# A nanobody against the Xre-like helix-turn-helix domain of a Kiloniella antitoxin

The starting design was a 124-residue nanobody (VHH) that laid its three CDR loops across a mostly helical face of its target, an antitoxin Xre-like helix-turn-helix domain-containing protein from Kiloniella. All complexes described here were modelled, and every binding outcome is a prediction from those models, with nothing measured.

Target sequence, possibly one domain of the protein: MQKLSRCLVVTKAVFRASDNLGLRQEEIARILGLSRMTISRMKKGESLLKEKSKEFELAVLLIQLCHSLDIITGGDDKVSASWIRNPNTTLNEVPLELMYKITGLLCVVNYLNSRRSHL

Starting binder: QVQLQESGGGLVQAGGSLRLSCAASEHTYGILLMGWFRQAPGKEREFVAAIFIYDGETYYADSVKGRFTISRDNAKRTQYLQMSSLKPEDTAVYYCAALTIRGVEYDDDDYYYWGQGTQVTVSS

Here is the predicted structure of the unmutated complex.
């Protein structure tokens, strides 16, 4: 049966989320643990994230991060992009710097989920 | 909890047109794409068309390319399926669907939101 691929959906969604957050391809590559060449090929539609890969799981987390931040900022992409690049007093770090490590990415996602629940 | 409300189904002659509508009950946060599936009697449900919420990019099953057009009005949280050059083979119950991040994460159709379905019948 013909079905829209999860790999296609997540690959498209992570690049849209990355655009909303103002991420450059080299930053996306660092967050997902992929090469810049792979990111470039995926953005051109020449390859997809593979199911059950660590990179797929990281992409899902980045998408979740973007969704939670969109809720908090009311969908203002300029505010969202600025937020990840400026020091956060509660996280005691620049969010983007945390996002380059798995544990840091989870920390930012959890922080944003906590802030979202107070809205 | 997204609730989906389909409308616009009916009986139409072959070669004719119909427009299906699907309204979502809440904002699109957490929804990655909206789409249409169909199920003919005795067959499995199959993908028809989808639209990505954030950039409007569209995808179509090969069987409907060039005949069906999906579009979306984000302000109304409504998507449309314009069906043209209808064939008897297009006869089915058409379901509106929303794919969320959880539906992708768990790879489980139970995490899709589905409408109740609307019947489209194309007479020869």
């Amino acid at each position: 049966m013909q079905k829209l691929s999860r790999c296609l959906v997540v690959t498209k969604a992570v690049f849209r989320a990355s655009d909303n957050l103002g991420l450059r391809q080299e930053e996306i590559a660092r967050i997902l643990g992929l090469s810049r060449m792979t990111i470039s090929r995926m953005k051109k539609g020449e390859s997809l994230l593979k199911e059950k890969s660590k990179e797929f799981e990281l992409a899902v987390l980045l998408i979740q991060l973007c969704h939670s931040l969109d809720i908090i900022t009311g969908g203002d992409d300029k505010v969202s992009a600025s937020w990840i690049r400026n020091p956060n007093t509660t996280l005691n770090e620049v969010p983007l710097e945390l996002m380059y490590k798995i544990t840091g990415l989870l920390c930012v996602v959890n922080y944003l989920n906590s802030r979202r629940s107070h809205l | 909890q997204v609730q989906l409300q389909e409308s616009g189904g009916g009986l139409v002659q072959a070669g004719g047109s119909l427009r299906l509508s699907c309204a979502a009950s809440e904002h699109t946060y957490g929804i990655l794409l909206m789409g249409w599936f169909r199920q003919a009697p005795g067959k499995e449900r199959e993908f028809v068309a989808a639209i990505f919420i954030y950039d409007g990019e569209t995808y179509y099953a090969d069987s409907v390319k060039g005949r069906f057009t999906i579009s979306r009005d984000n302000a109304k949280r409504t998507q449309y399926l314009q069906m043209s050059s209808l064939k008897p083979e297009d006869t089915a119950v058409y379901y509106c669907a929303a794919l969320t991040i959880r539906g992708v994460e768990y790879d489980d159709d139970d995490y899709y939101y589905w409408g109740q379905g609307t019947q489209v019948t194309v007479s020869s």

Numbering is sequential along each chain and follows no antibody scheme. Binder L32, L33, F52, Y59 and L99 covered a largely hydrophobic strip formed by target L4, L8, V9 and A13. Alongside it, binder Y54 leaned on target R16, and binder E57, D107 and D109 paired with target K12, R6 and K3, respectively. CDR3 also reached a second helix, where binder I101 and E105 met target V60, I63 and Q64.

## CDR3 on the second helix and CDR2 on the hydrophobic strip

I101L left the predicted affinity essentially unaltered. The binder's isoleucine had rested against target I63 and Q64, whereas leucine touched I63 and H67, and binder E105 came away from target V60. One aliphatic side chain apparently served about as well as the other. The starting design remained the best design so far.

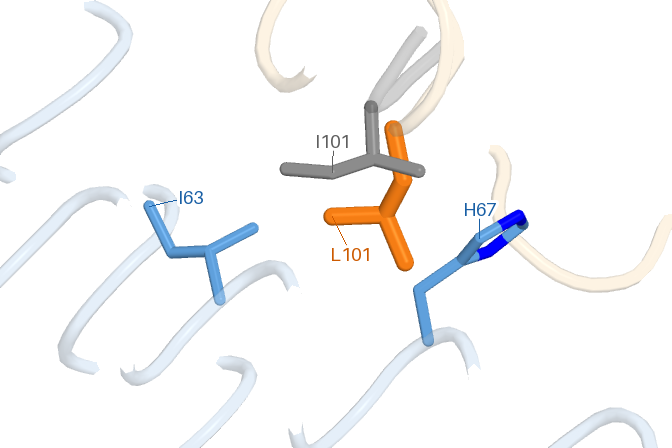
I101L near target I63 and H67, with the old binder laid onto the new pose, the old side chain gray, the new one orange and target residues blue. In every panel, a dashed line is a polar contact in that particular model; some don't hold up in repeat predictions, and the text doesn't count them.

Carrying Y59F/I101G, the binder was predicted to bind far worse, and no reliable pose emerged. Phenylalanine removed the hydroxyl from a ring that had covered target L4 and L8, while glycine removed the whole side chain facing target I63 and Q64. Lost packing and a looser CDR3 are plausible causes, but the two edits were not tested apart.

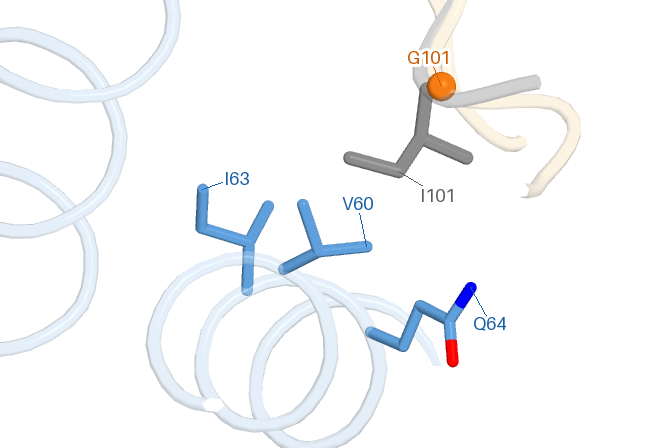
I101G beside target V60, I63 and Q64, with the mutant laid onto the earlier pose.

Y29Q/Y59L/V104Q/D107E was a strongly affinity-reducing change in the prediction. Binder Y29 had made no steady contact, but Y59 had covered target L4 and L8, V104 had touched target V10, and D107 had paired with target R6. Losing an aromatic ring and making a hydrophobic contact polar could both have hurt, although the mutant could not be placed well enough to tell.

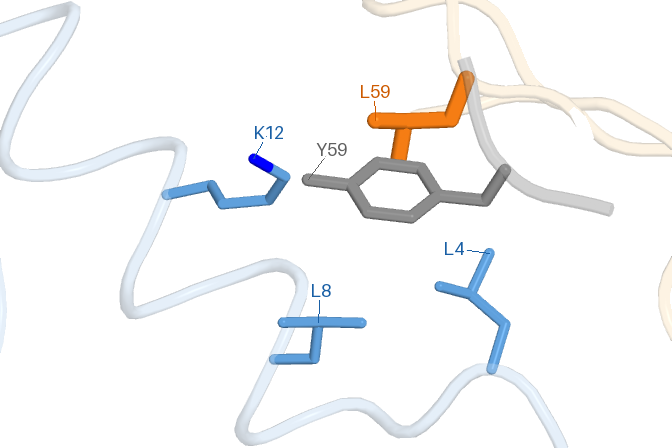
Y59L with target L4, L8 and K12.

The modelled effect of G30V/A50I/Y59L/Y112F on target engagement was a large reduction, again without a trustworthy pose. Binder G30, A50 and Y112 had only grazed target H67, L4 and K3, respectively. Branched side chains at the first two positions may have crowded the interface, or Y59L, shared with the previous mutant, may have been the common problem.

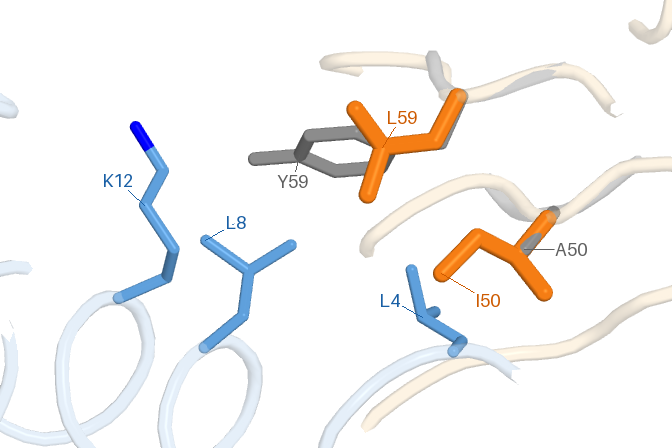
Y59L and A50I near target L4, L8 and K12, with the mutant laid onto the earlier pose.

## The charged borders of the interface

D55Q, in CDR2, was predicted to disfavor binding heavily. The aspartate had merely brushed target R16, yet the mutant had no dependable pose, so the direct contacts do not explain the loss. A short acidic side chain might support the loop's turn or complement the nearby basic surface.

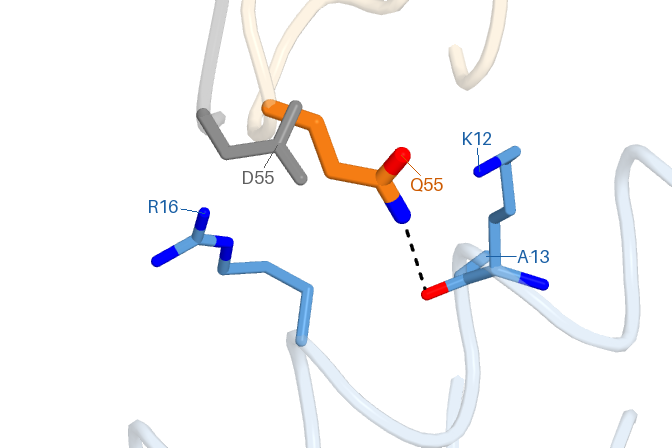
D55Q with target K12, A13 and R16.

As far as predicted binding went, E57N/Y59W was severely detrimental. Asparagine removed the charge that had paired with target K12, and tryptophan put a larger ring where tyrosine had fitted over target L4 and L8. The model found no convincing arrangement, and either edit could have been responsible. The starting design still stood.

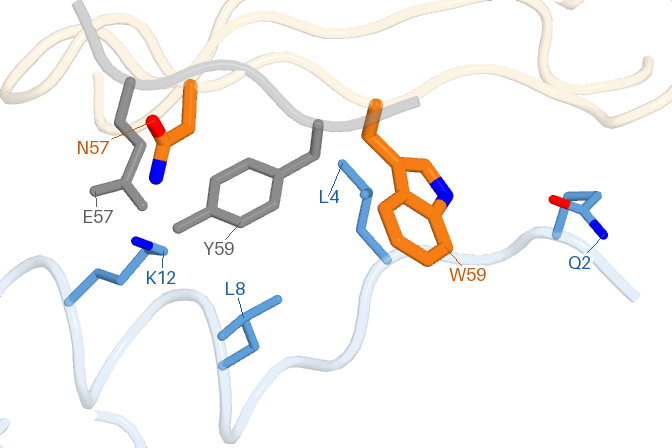
Y59W and E57N among target Q2, L4, L8 and K12.

With D107F, computed affinity stayed about the same. The aspartate had formed a salt bridge with target R6 but also sat near the like charge of target E51, whereas phenylalanine hardly reached R6. The pose shifted: binder R102 and V104 gained packing on target H67 and I63, while binder L32, V104 and E105 lost it on target V9, V10 and V60. Gains and losses seem to have cancelled, and the edit was not kept.

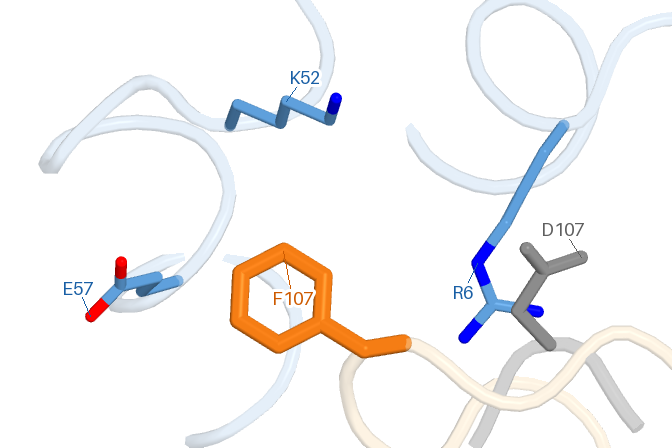
D107F near target R6, K52 and E57, with the old binder laid onto the new pose.

Carrying E105Q, the binder improved in predicted binding. Glutamine stayed against target V60 but gave up the hydrogen bond to target Q64. Elsewhere, binder V104 and Y111 gained packing on target R6, and binder F37 reached target M1. A neutral amide is probably easier to accommodate than a carboxylate beside a valine, which may have let CDR3 settle better. This mutant became the best design so far.

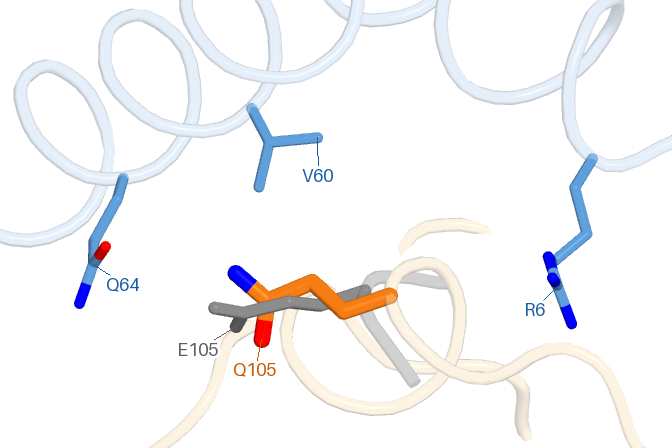
E105Q with target R6, V60 and Q64.

## Packing along the target's N-terminal helix

On that background, Y54W/V104E was an affinity-reducing change in the model. Tryptophan kept the packing on target A13 and R16 and added A17, but the backbone hydrogen bond to R16 disappeared. Glutamate made no steady contact where valine had touched target R6 and V10. The binder shifted, bringing its Y29 onto target H67 and R116 and taking its Q105 off target V60. Charge at a hydrophobic site is a likely cost, though the larger ring may have contributed.

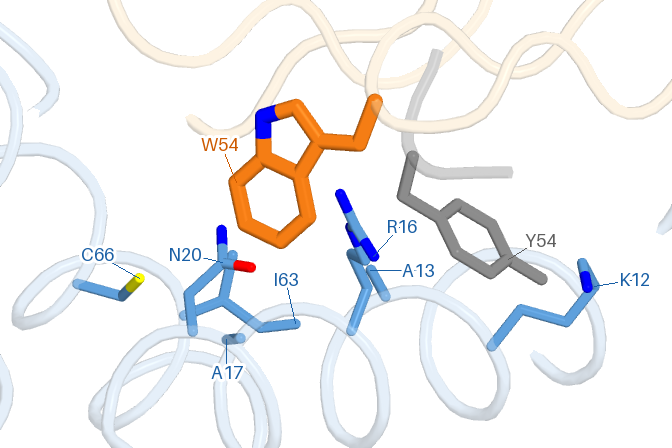
Y54W amid target residues including A13, R16 and A17.

L33D/Y111W sharply reduced predicted engagement and left no credible pose. Binder L33 had lain against target L4, and binder Y111 against target R6. Burying an aspartate beside a leucine is usually expensive, but the bulkier tryptophan cannot be excluded as a cause.

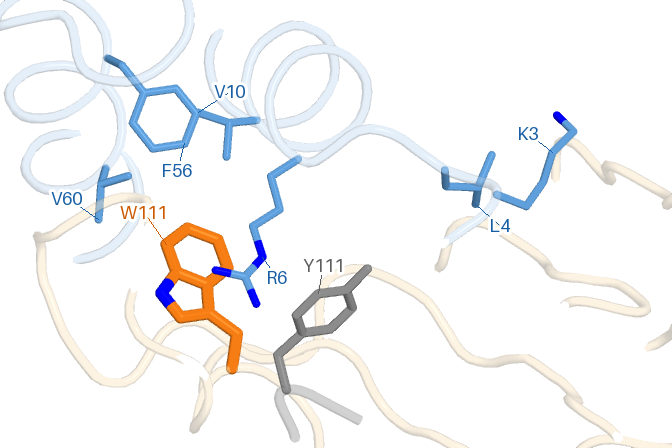
Y111W with target residues including K3, L4, R6 and V10.

L33I/E57D was predicted to disfavor binding. Isoleucine kept target L4 and added V9, while aspartate preserved the salt bridge to target K12 and packed against it. The visible loss lay elsewhere, in a salt bridge that binder D107 made with target K52 in the best design so far. The local contacts do not account for the decline.

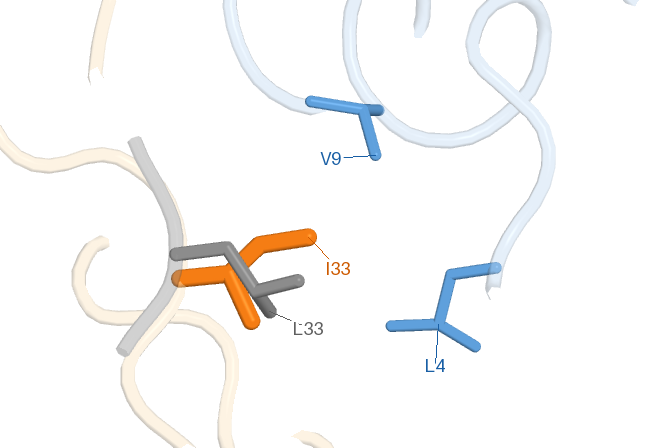
L33I beside target L4 and V9.

For modelled binding, I101L/V104L/Q105E/Y106S was detrimental. Both leucines retained their predecessors' packing, and serine kept the backbone hydrogen bond to target R6. The restored glutamate, however, left target V60 and only skimmed Q64, while binder D107 lost its salt bridge to target R6 and binder F37 left target M1. This fits a preference for glutamine at binder position 105, without isolating it.

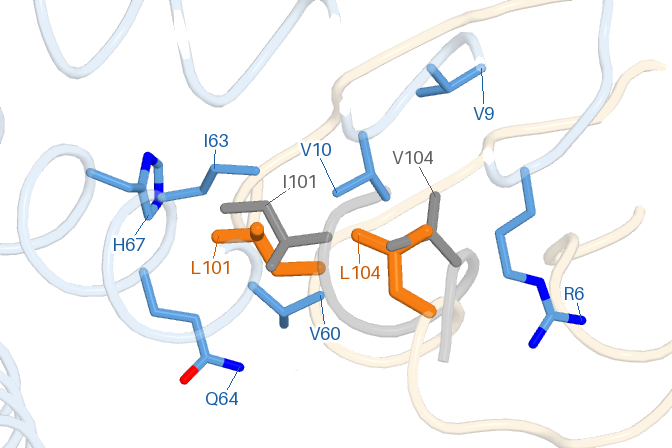
V104L and I101L with target residues including R6, V10, I63, Q64 and H67.

Predicted affinity was compromised by L33M/D108F. Methionine still met target L4, and phenylalanine lay against target R6 and V9, where aspartate had scarcely touched R6. But the pose moved, binder V104 and Y106 lost contacts with target R6, and binder Q105 left target V60. The new ring may have won its place at the expense of the rest of CDR3.

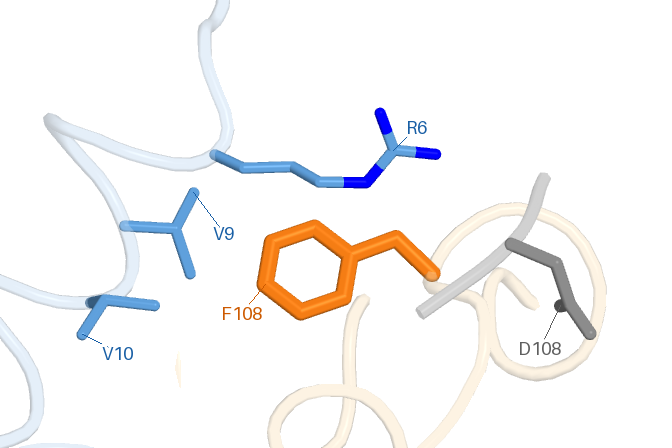
D108F near target R6, V9 and V10, with the old binder laid onto the new pose.

## CDR1 and CDR2 around target V9, K12 and R16

With T28L/L33I, the binder was impaired in predicted binding. Binder T28 had made a backbone hydrogen bond with target R116, whereas leucine found no lasting contact. Isoleucine again touched target L4 and V9, and again binder D107 lost target K52. Binder Y106 and Y111 also lost contacts with target R6. The repetition casts suspicion on L33I, though it was never tried alone. The E105Q design remained the best design so far.

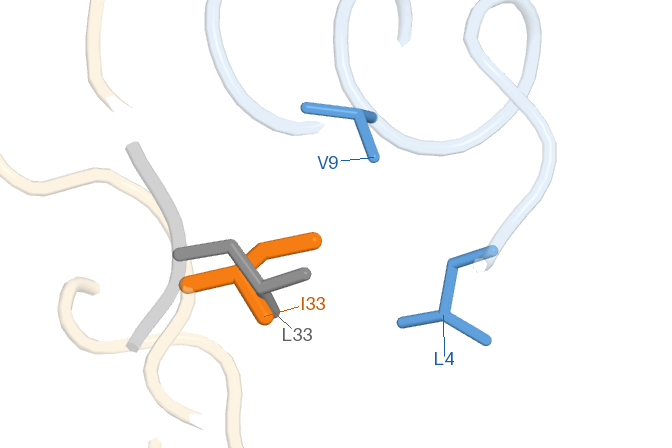
L33I against target L4 and V9.

H27Y/L32F was computed to be an affinity-enhancing change. Binder H27 had lightly touched target H67, I71 and R116, and tyrosine made no steady contact. At binder position 32, leucine had reached only target V9, but phenylalanine spread across V9, K12, A13 and R16. A flat ring can cover a small alanine and the aliphatic stems of neighboring basic residues, making this the likelier source of the gain. As the pose shifted, binder A50 and R102 gained target L4 and H67, while binder L99 and I101 lost target V9 and Q64. Both edits were carried forward.

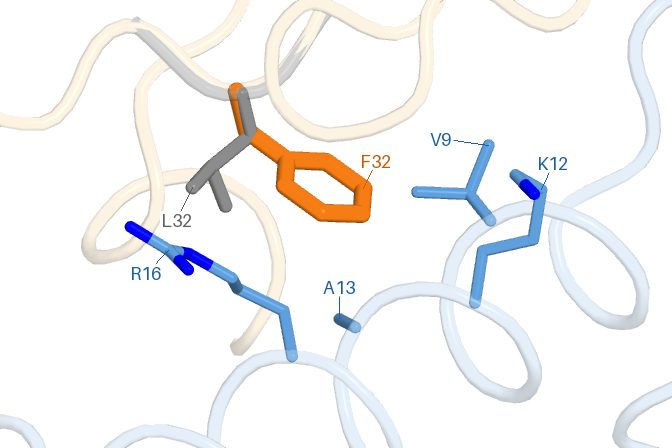
L32F with target V9, K12, A13 and R16, the old binder laid onto the new pose.

Y27H/E57S/D108S/D110E improved predicted engagement relative to the best design so far. Binder S57 replaced the salt bridge to target K12 with a hydrogen bond, and the other edited positions had no steady contact before or after. Binder framework residue F47 gained a backbone-to-backbone hydrogen bond with target Q2 and packing on K3. Smaller side chains may have eased the approach to the target's N terminus, but no single edit can be credited. All were kept, returning binder position 27 to histidine.

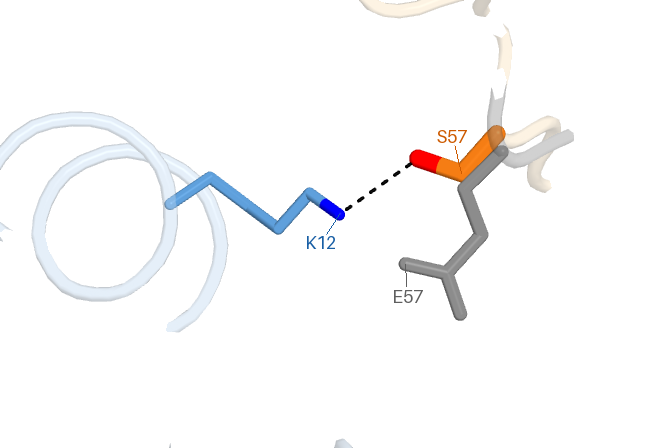
E57S beside target K12.

F32L/Y54F strongly disfavored binding in the prediction. Leucine held target V9 and A13 but no longer reached K12 or R16. Binder F54 stayed on target R16, yet lost the packing and hydrogen bond that tyrosine had made with target D19. The pose shifted, and new contacts such as binder Y29 on target I71 evidently did not compensate. Both the ring at position 32 and the hydroxyl at 54 may have mattered, and neither edit was kept.

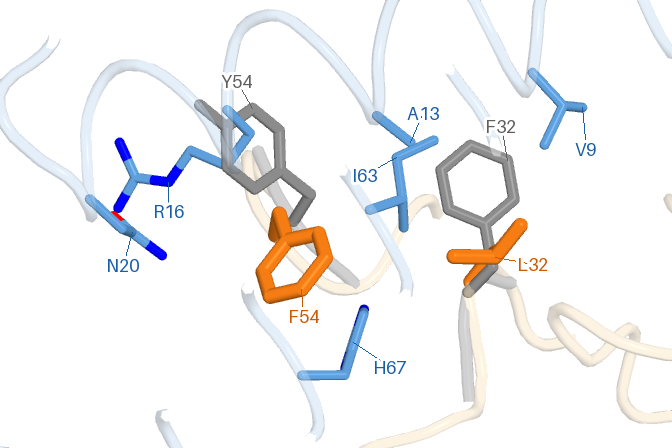
F32L and Y54F near target residues including V9, A13 and R16, with the old binder laid onto the new pose.

## The whole interface

The best design overall carried L32F/E57S/E105Q/D108S/D110E. It was predicted to bind far better than the start, with moderate confidence in the modelled interface.

Final binder: QVQLQESGGGLVQAGGSLRLSCAASEHTYGIFLMGWFRQAPGKEREFVAAIFIYDGSTYYADSVKGRFTISRDNAKRTQYLQMSSLKPEDTAVYYCAALTIRGVQYDSDEYYYWGQGTQVTVSS

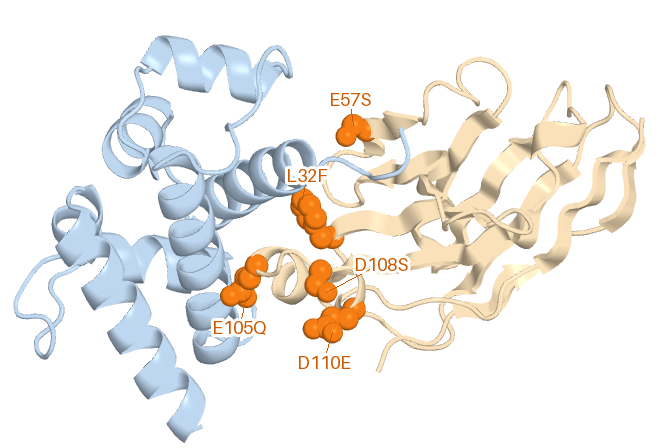
The final complex, with the target pale blue, the binder pale orange and side chains that differ from the start as orange spheres.

The predictions favor a binder that covers the target's N-terminal strip with aromatic and aliphatic side chains. Binder F32 spanned target V9, K12, A13 and R16, binder F52 and Y59 covered target L8, and binder L33, F47 and A50 gathered around target L4. In CDR3, they favor an aliphatic residue at 101 against target I63 and H67, a hydrophobic one at 104 against target V10, and neutral glutamine over glutamate at 105, the only improvement traced to a single edit.

At the borders, the models favor well-placed polar groups: binder Y54 reaching target D19, and binder D55 and S57 meeting target K12. Not every salt bridge was needed, since those of binder E57 and D107 were lost in mutants predicted to bind about as well or better.

The clearest edit to avoid is D55Q. The predictions also argue against charge at binder positions 33 and 104, glycine at 101, a bulky ring at 108, and replacing L33, Y54 or Y59, although those cautions all come from mutants with several edits.